Editing a nanobody against an Acinetobacter surface-adhesin E family protein

Target, a surface-adhesin E family protein from Acinetobacter (possibly one domain of it): MNFKNVLILSICGLISTNSFSESNWELIGKNEVGVYYEIKPDSISSINQSYPRATHKAWIKSVVVEDKIQDGLAVGDYNLSLMYFDCENNTLGVKSSTNYVKQKNGTVKNILLTSYLSSMFDVIPGSIGNVVYDRVCN

Starting nanobody (VHH), numbered sequentially along the chain: EVQLVESGGGLVQAGGSLRLFCAASGFTFSSYSMAWLRQAPGKRREWVALINSGGKTYYADSVKDRFTISRDNAKNTVSLQMNSLKPEDTAIYFCARFLGFEFTLWGQGTQVTVSS

Structure prediction before any mutation:
């Protein structure tokens, strides 16, 4: 290997797709009914929204790992939610939310639950929302 | 059918008490957190109390020590005892189901009006 190839590997190889794929989703918690919550760290970003006020956004994934709720979701089904945060006023809200439900034929049906931010709520202590807020804002 | 139905609202003098009730049907009630929220005219809807599936309770500072949330898993009900009511407590009160970071089911609300 010549010097130019070693230098290219030192620069480009350290920013490989393997490190991005391994850090795509970070586990943030599990609720008492068998749903795991994950945040996408590279989706955490600053925004400047005034109405309602929000300072940050991030993607949250929830995955059913134990089917303890009669909500139409089974083990392996998941939700993707775009959450908005106001890190100055301790509030959060859901901007958009979609369920992904595995079908008998192996395809995934997406069910849109919401596509616009209607409300921001104070963070509830001890909730998954508290953990997510702390991860995004602190 | 999946629903929440509130009752017990009304007109009360300041310093008085009311008890709100919420009846749940069509889902596994004992597995969810339940909350009371309120919306005063011209204001955002705000949570006031939450009780988790294990019975632990949480309160907004504005109602702490005056309001008590409780649940009866055998009857699928959640209630809110409201004592020492103030005119500032005047609002539509909503029962809601909570999971994770969001309210996943809402009642239609019950009006509470506190006169001075």
């Amino acid at each position: 290997m010549n010097f130019k190839n070693v230098l290219i590997l030192s620069i480009c190889g350290l920013i490989s797709t393997n490190s991005f794929s391994e850090s795509n989703w970070e586990l943030i918690g599990k609720n008492e009914v068998g749903v795991y919550y994950e945040i996408k760290p590279d989706s955490i970003s600053s925004i400047n929204q005034s109405y309602p006020r929000a300072t940050h956004k991030a993607w949250i994934k929830s995955v059913v790992v134990e089917d303890k709720i009669q909500d139409g979701l089974a083990v392996g089904d998941y939700n993707l939610s775009l959450m908005y945060f106001d890190c100055e006023n301790n509030t959060l809200g859901v901007k958009s939310s979609t369920n992904y439900v595995k079908q008998k034929n192996g395809t995934v049906k997406n069910i849109l639950l919401t596509s616009y931010l209607s409300s921001m709520f104070d963070v509830i202590p001890g909730s998954i929302g508290n953990v997510v807020y702390d991860r995004v804002c602190n | 059918e999946v629903q929440l139905v509130e009752s017990g609202g009304g007109l009360v003098q300041a310093g008085g008490s009311l008890r709100l009730f919420c009846a749940a049907s069509g889902f596994t009630f004992s597995s969810y957190s339940m909350a009371w929220l309120r919306q005063a005219p011209g204001k955002r809807r705000e949570w006031v109390a939450l009780i988790n599936s294990g019975g632990k309770t949480y309160y907004a500072d504005s109602v702490k020590d005056r309001f008590t949330i409780s649940r009866d898993n055998a009857k699928n009900t959640v209630s809110l005892q409201m004592n020492s009511l103030k005119p500032e407590d005047t609002a539509i009160y909503f029962c809601a189901r909570f999971l994770g970071f969001e309210f996943t089911l809402w009642g239609q609300g019950t009006q509470v009006t506190v006169s001075s």

All structures and binding effects here were computed rather than measured.

Trial 1. The predicted effect of G100N, in CDR3, was detrimental to binding. The glycine backbone had hydrogen-bonded to the backbone of target helix residues I128 and G129. Asparagine traded those bonds for one to target Y37, and neighboring binder F101 gained contact with the helix while losing target S81 and V94. A larger side chain probably disturbed the loop's close approach to the helix. The edit was dropped.

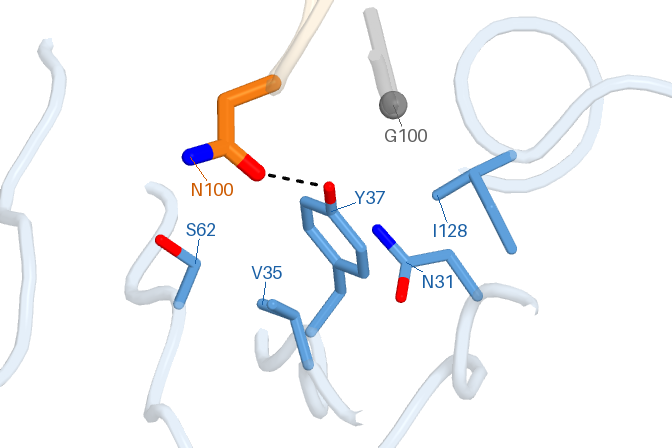
G100N with target N31, V35, Y37, S62 and I128, showing the old residue in gray, the new side chain in orange and the target in blue. Throughout, dashed lines are the polar contacts of just the one model drawn; some don't hold up in repeat predictions, and the text doesn't count them.

Trial 2. The starting binder was modified by G100Y, and its predicted affinity fell sharply. Tyrosine reached target V35, S62, L73 and N79, but the backbone bonds to the helix disappeared again, and binder F98 came away from target I124 and S127. The new packing apparently could not repay those losses, and glycine stayed.

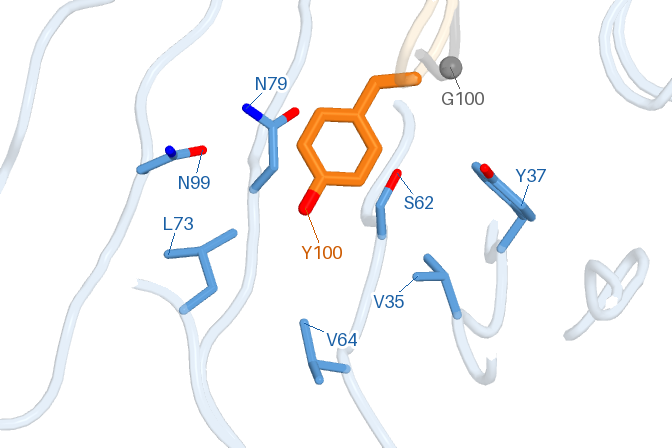
G100Y, with the old binder laid onto the new pose, near target V35, Y37, S62, L73 and N79.

Trial 3. The F103L variant was predicted to bind far less tightly than the starting design. In CDR3, F103 had rested against target loop residues F121 and I124. With leucine, the binder could not be placed reliably on the target, suggesting that a smaller hydrophobic side chain could not stand in for the ring. The edit was discarded.

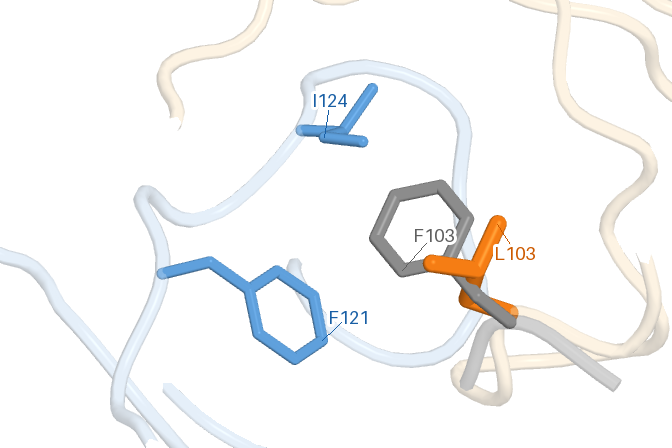
F103L with target F121 and I124.

Trial 4. F103Y, placed in the starting design, shifted predicted binding favorably. Tyrosine kept the packing against target F121 and I124. Framework residue W47 gained a backbone hydrogen bond to target D122, while binder G100 lost its bond to target I128. Keeping the ring probably preserved the fit, though the added hydroxyl had no identified partner to explain the gain. This became the best design so far.

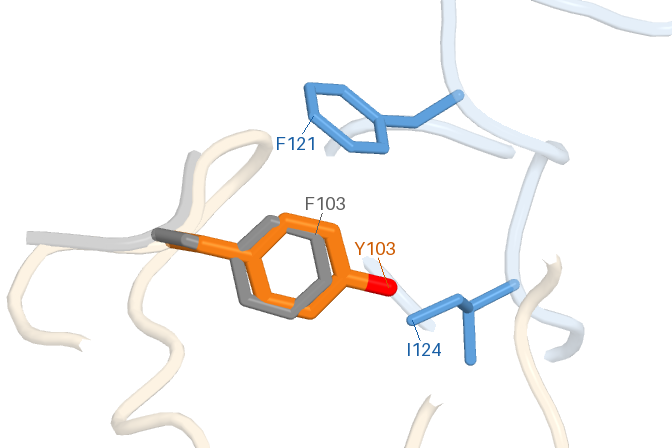
F103Y with target F121 and I124.

Trial 5. The combined effect of L50M, Y58L, G100L and Y103V on predicted binding was strongly detrimental. In CDR2, L50 and Y58 had lain against target I124 and P125, respectively. In CDR3, G100 had bonded to target G129, and Y103 had covered target F121 and I124. No dependable arrangement of the complex emerged. Removing the ring at 103 was a plausible cause, but the edits were not separated, and none was kept.

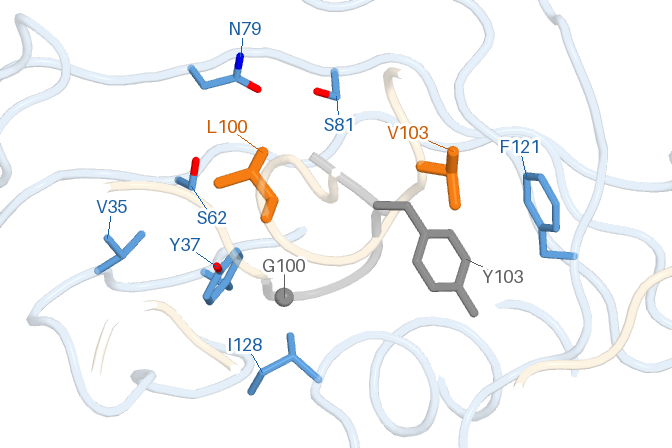
G100L and Y103V with target V35, Y37, F121 and I128.

Trial 6. With S31L, L50I, G100R and F101S, the binder's predicted affinity fell steeply, and its position on the target became uncertain. Binder F101 had occupied a largely hydrophobic patch formed by target Y37, I60, S81, M83 and V94. Serine would cover little of that surface, and arginine at 100 might crowd the approach to the helix, although neither could be blamed alone. The set was rejected.

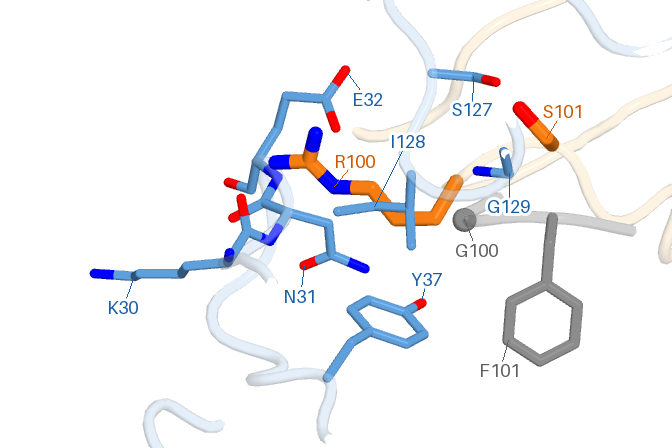
G100R and F101S, with the variant laid onto the earlier design's pose, near target N31, E32, Y37, I128 and G129.

Trial 7. The variant adding only S31L, in CDR1, was predicted to bind more tightly than the best design so far. Like serine, leucine only grazed target E32, V33, K68 and I69. The differences lay elsewhere: binder S33 gained a hydrogen bond to target E32, binder Y58 met target G126, and binder L99 met target N31, while binder F101 lost target S81. The benefit may have come indirectly, from the way the loops settled. S31L was carried forward with F103Y.

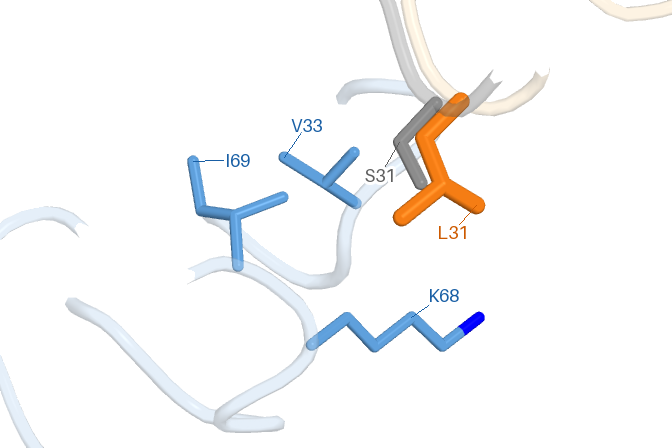
S31L with target V33, K68 and I69.

Trial 8. S30D, placed in the best design so far, left predicted binding about where it was. Neither serine nor aspartate made lasting contact with the target from this CDR1 position, so the new charge probably had little to act on. The edit was not adopted.

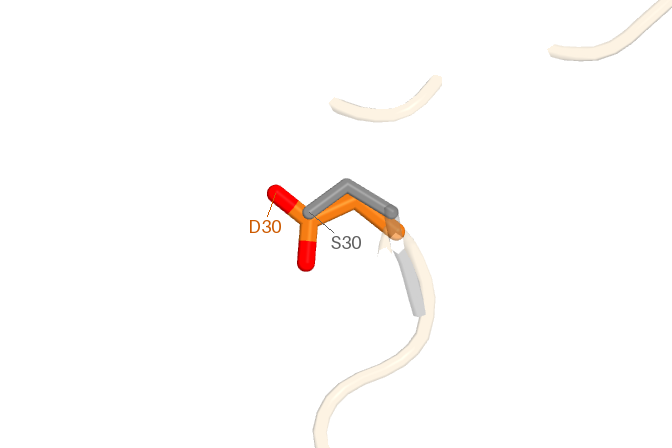
S30D, with no target residue close enough to be drawn.

Trial 9. The effect of Y32E, also in CDR1, was highly detrimental to predicted binding. Tyrosine had leaned on target I69, whereas glutamate found no stable partner. Binder W47, F98 and L99 also lost their packing against target D122, S127 and N31, respectively. A carboxylate may have been poorly suited to a target loop carrying hydrophobic I69 and acidic D71. Tyrosine was retained.

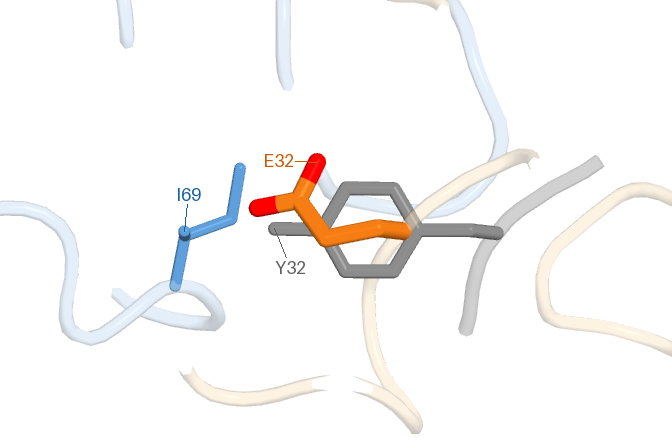
Y32E with target I69.

Trial 10. The binder was modified by Y32K, and its computed affinity fell. Lysine replaced the packing on target I69 with a hydrogen bond to that residue's backbone and a salt bridge to target D71. Binder N52 and S53 also engaged target E32. However, binder W47 lost its packing on target D122, and binder Y58 left target P125 and G126. A positive charge seemed better tolerated than a negative one, but the local gains may have cost contact across the interface. The edit was dropped.

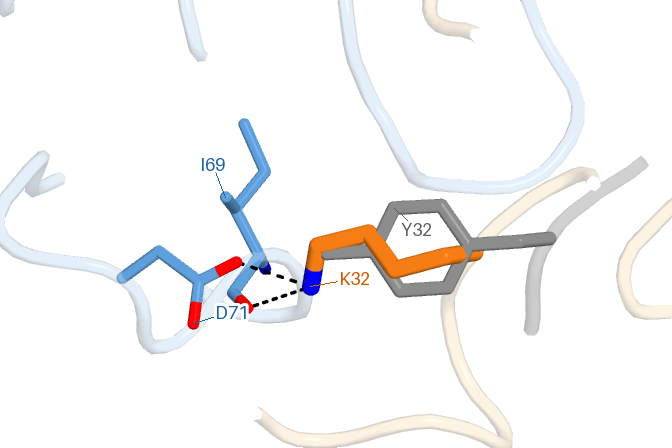
Y32K with target I69 and D71.

Trial 11. The M34L variant was predicted to bind about as tightly as the best design so far. Neither side chain at this CDR1 position held any steady contact with the target, consistent with a conservative swap outside the binding surface. Methionine stayed.

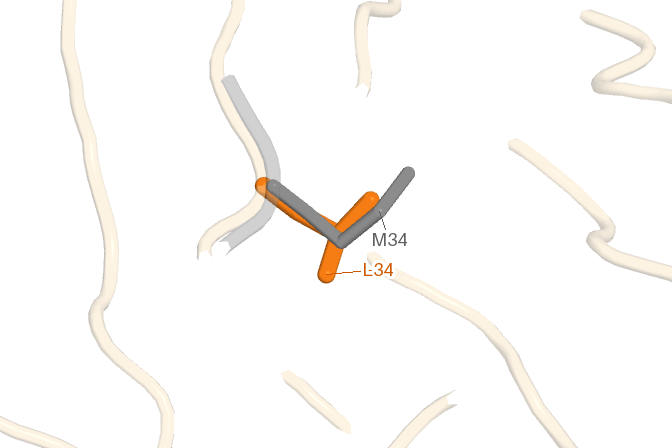
M34L, with no target residue near enough to be drawn.

Trial 12. F98Q, introduced into CDR3, shifted predicted binding very unfavorably. Phenylalanine had packed against target I124 and S127, and with glutamine no binding mode could be trusted. A flexible polar amide was probably a poor replacement for a ring covering the hydrophobic isoleucine. The edit was rejected.

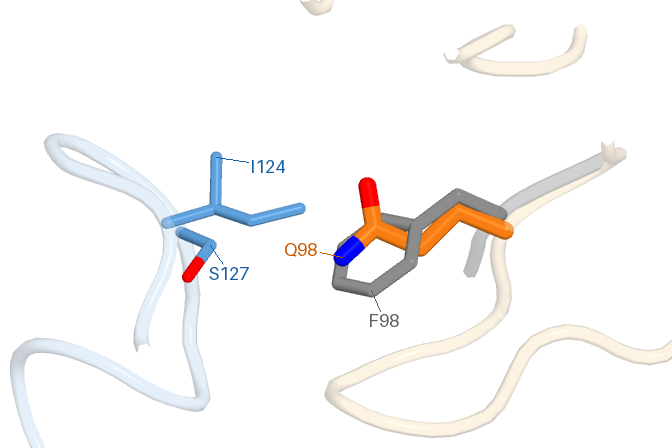
F98Q, with the variant laid onto the earlier design's pose, beside target I124 and S127.

Trial 13. The predicted effect of Y103Q on binding was severely detrimental. The ring that had met target F121 and I124 was gone, and the binder again had no well-defined placement. Since both leucine and glutamine fared badly here, the position appeared to need a broad aromatic face. Tyrosine was kept.

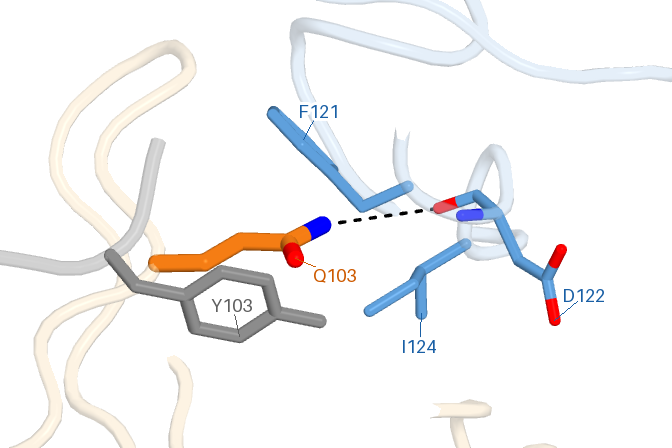
Y103Q with target F121, D122 and I124.

Trial 14. CDR3 was modified by F98I, G100A, F101Y and Y103D, and predicted affinity fell a long way. Binder I98 only brushed target I124 and S127, and binder D103 lost the hold on target F121 and I124. Binder W47 also let go of target D122. Alanine at 100 did pack against target Y37, and tyrosine at 101 stayed on the hydrophobic patch. The losses at 98 and 103 echoed the single edits there, but no individual cause was isolated. None of the set was carried forward.

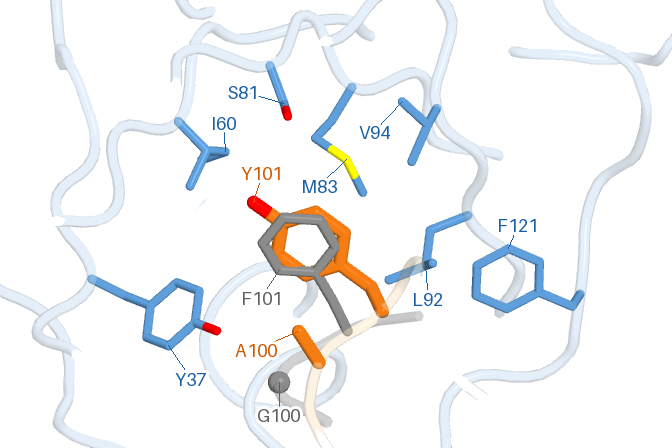
F101Y and G100A with target Y37, I60, M83, L92 and V94.

Trial 15. The variant with S30D, Y32R, G100S and T104D was predicted to bind more tightly than the best design so far. Binder G100 had by then only skimmed the target. Serine hydrogen-bonded to target N31 and Y37, packed against target Y37 and I128, and used its backbone to bond to target S127 and the backbone of G129. Binder F101 added target L92 and I128, while binder Y58 and Y103 lost target G126 and I124, respectively.

Binder R32 touched target V33 and I69 only lightly, and binder D30 and D104 had no lasting partners. Serine, perhaps small enough to fit beside the helix while offering a hydroxyl, gave the most visible explanation. It was never tried alone, however, so the gain belonged to the set, and all four edits were kept.

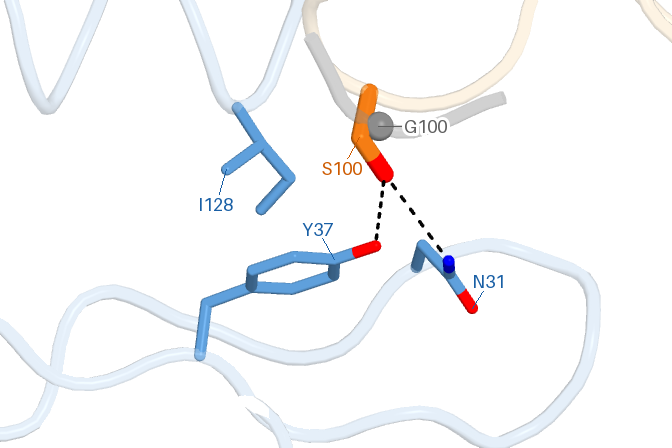
G100S with target N31, Y37 and I128.

Trial 16. F98P, L99F, S100G and F101V, placed together in the best design so far, shifted predicted binding strongly for the worse. They removed the rings at 98 and 101 and the hydroxyl at 100, and enlarged the leucine that had fitted against target N31, E32 and V33. Proline may also have distorted CDR3. The modelled complex was too uncertain to distinguish these possibilities, and the edits were discarded.

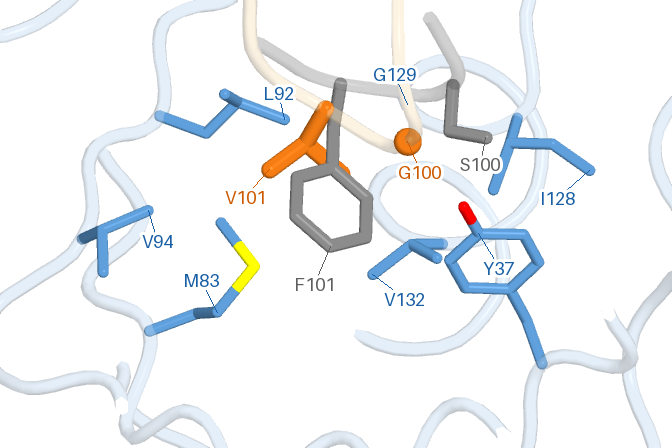
F101V and S100G with target Y37, M83, L92, V94, I128 and G129.

The best design overall came from trial 15 and carried S30D, S31L, Y32R, G100S, F103Y and T104D. It was predicted to bind far better than the start, with a confidently modelled interface.

Final nanobody: EVQLVESGGGLVQAGGSLRLFCAASGFTFDLRSMAWLRQAPGKRREWVALINSGGKTYYADSVKDRFTISRDNAKNTVSLQMNSLKPEDTAIYFCARFLSFEYDLWGQGTQVTVSS

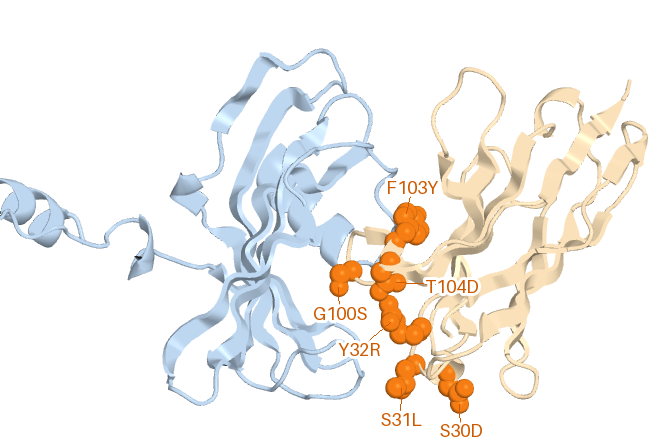
The whole final complex, with the target in pale blue, the binder in pale orange and side chains that differ from the start as orange spheres.

The predictions favored a binder whose CDR3 presented aromatic rings to two target surfaces. Binder F98 and Y103 met the target loop running from F121 to S127, and tyrosine was preferred to phenylalanine at 103. Binder F101 covered target Y37, I60, M83, L92, V94 and I128, though it was only ever changed alongside other edits. Between these rings, binder L99 lay against target N31, E32 and V33, and position 100 appeared to need a small residue able to reach the helix backbone, with serine in the best combination.

The framework and CDR2 supported the hold on the same target loop. Binder L37 and W106 packed against target F121, binder W47, L50 and Y58 together covered target D122, I124 and P125, and binder R44 formed a salt bridge with target D122. In CDR1, leucine was favored over serine at 31, S33 hydrogen-bonded to target E32, and the single edits at 30 and 34 made little difference.

The predictions argued against removing the rings at binder positions 98 and 103, placing asparagine or tyrosine at 100, and placing glutamate or lysine at 32. New contacts did not improve predicted binding when they came at the cost of the main hold on the target's loop and helix.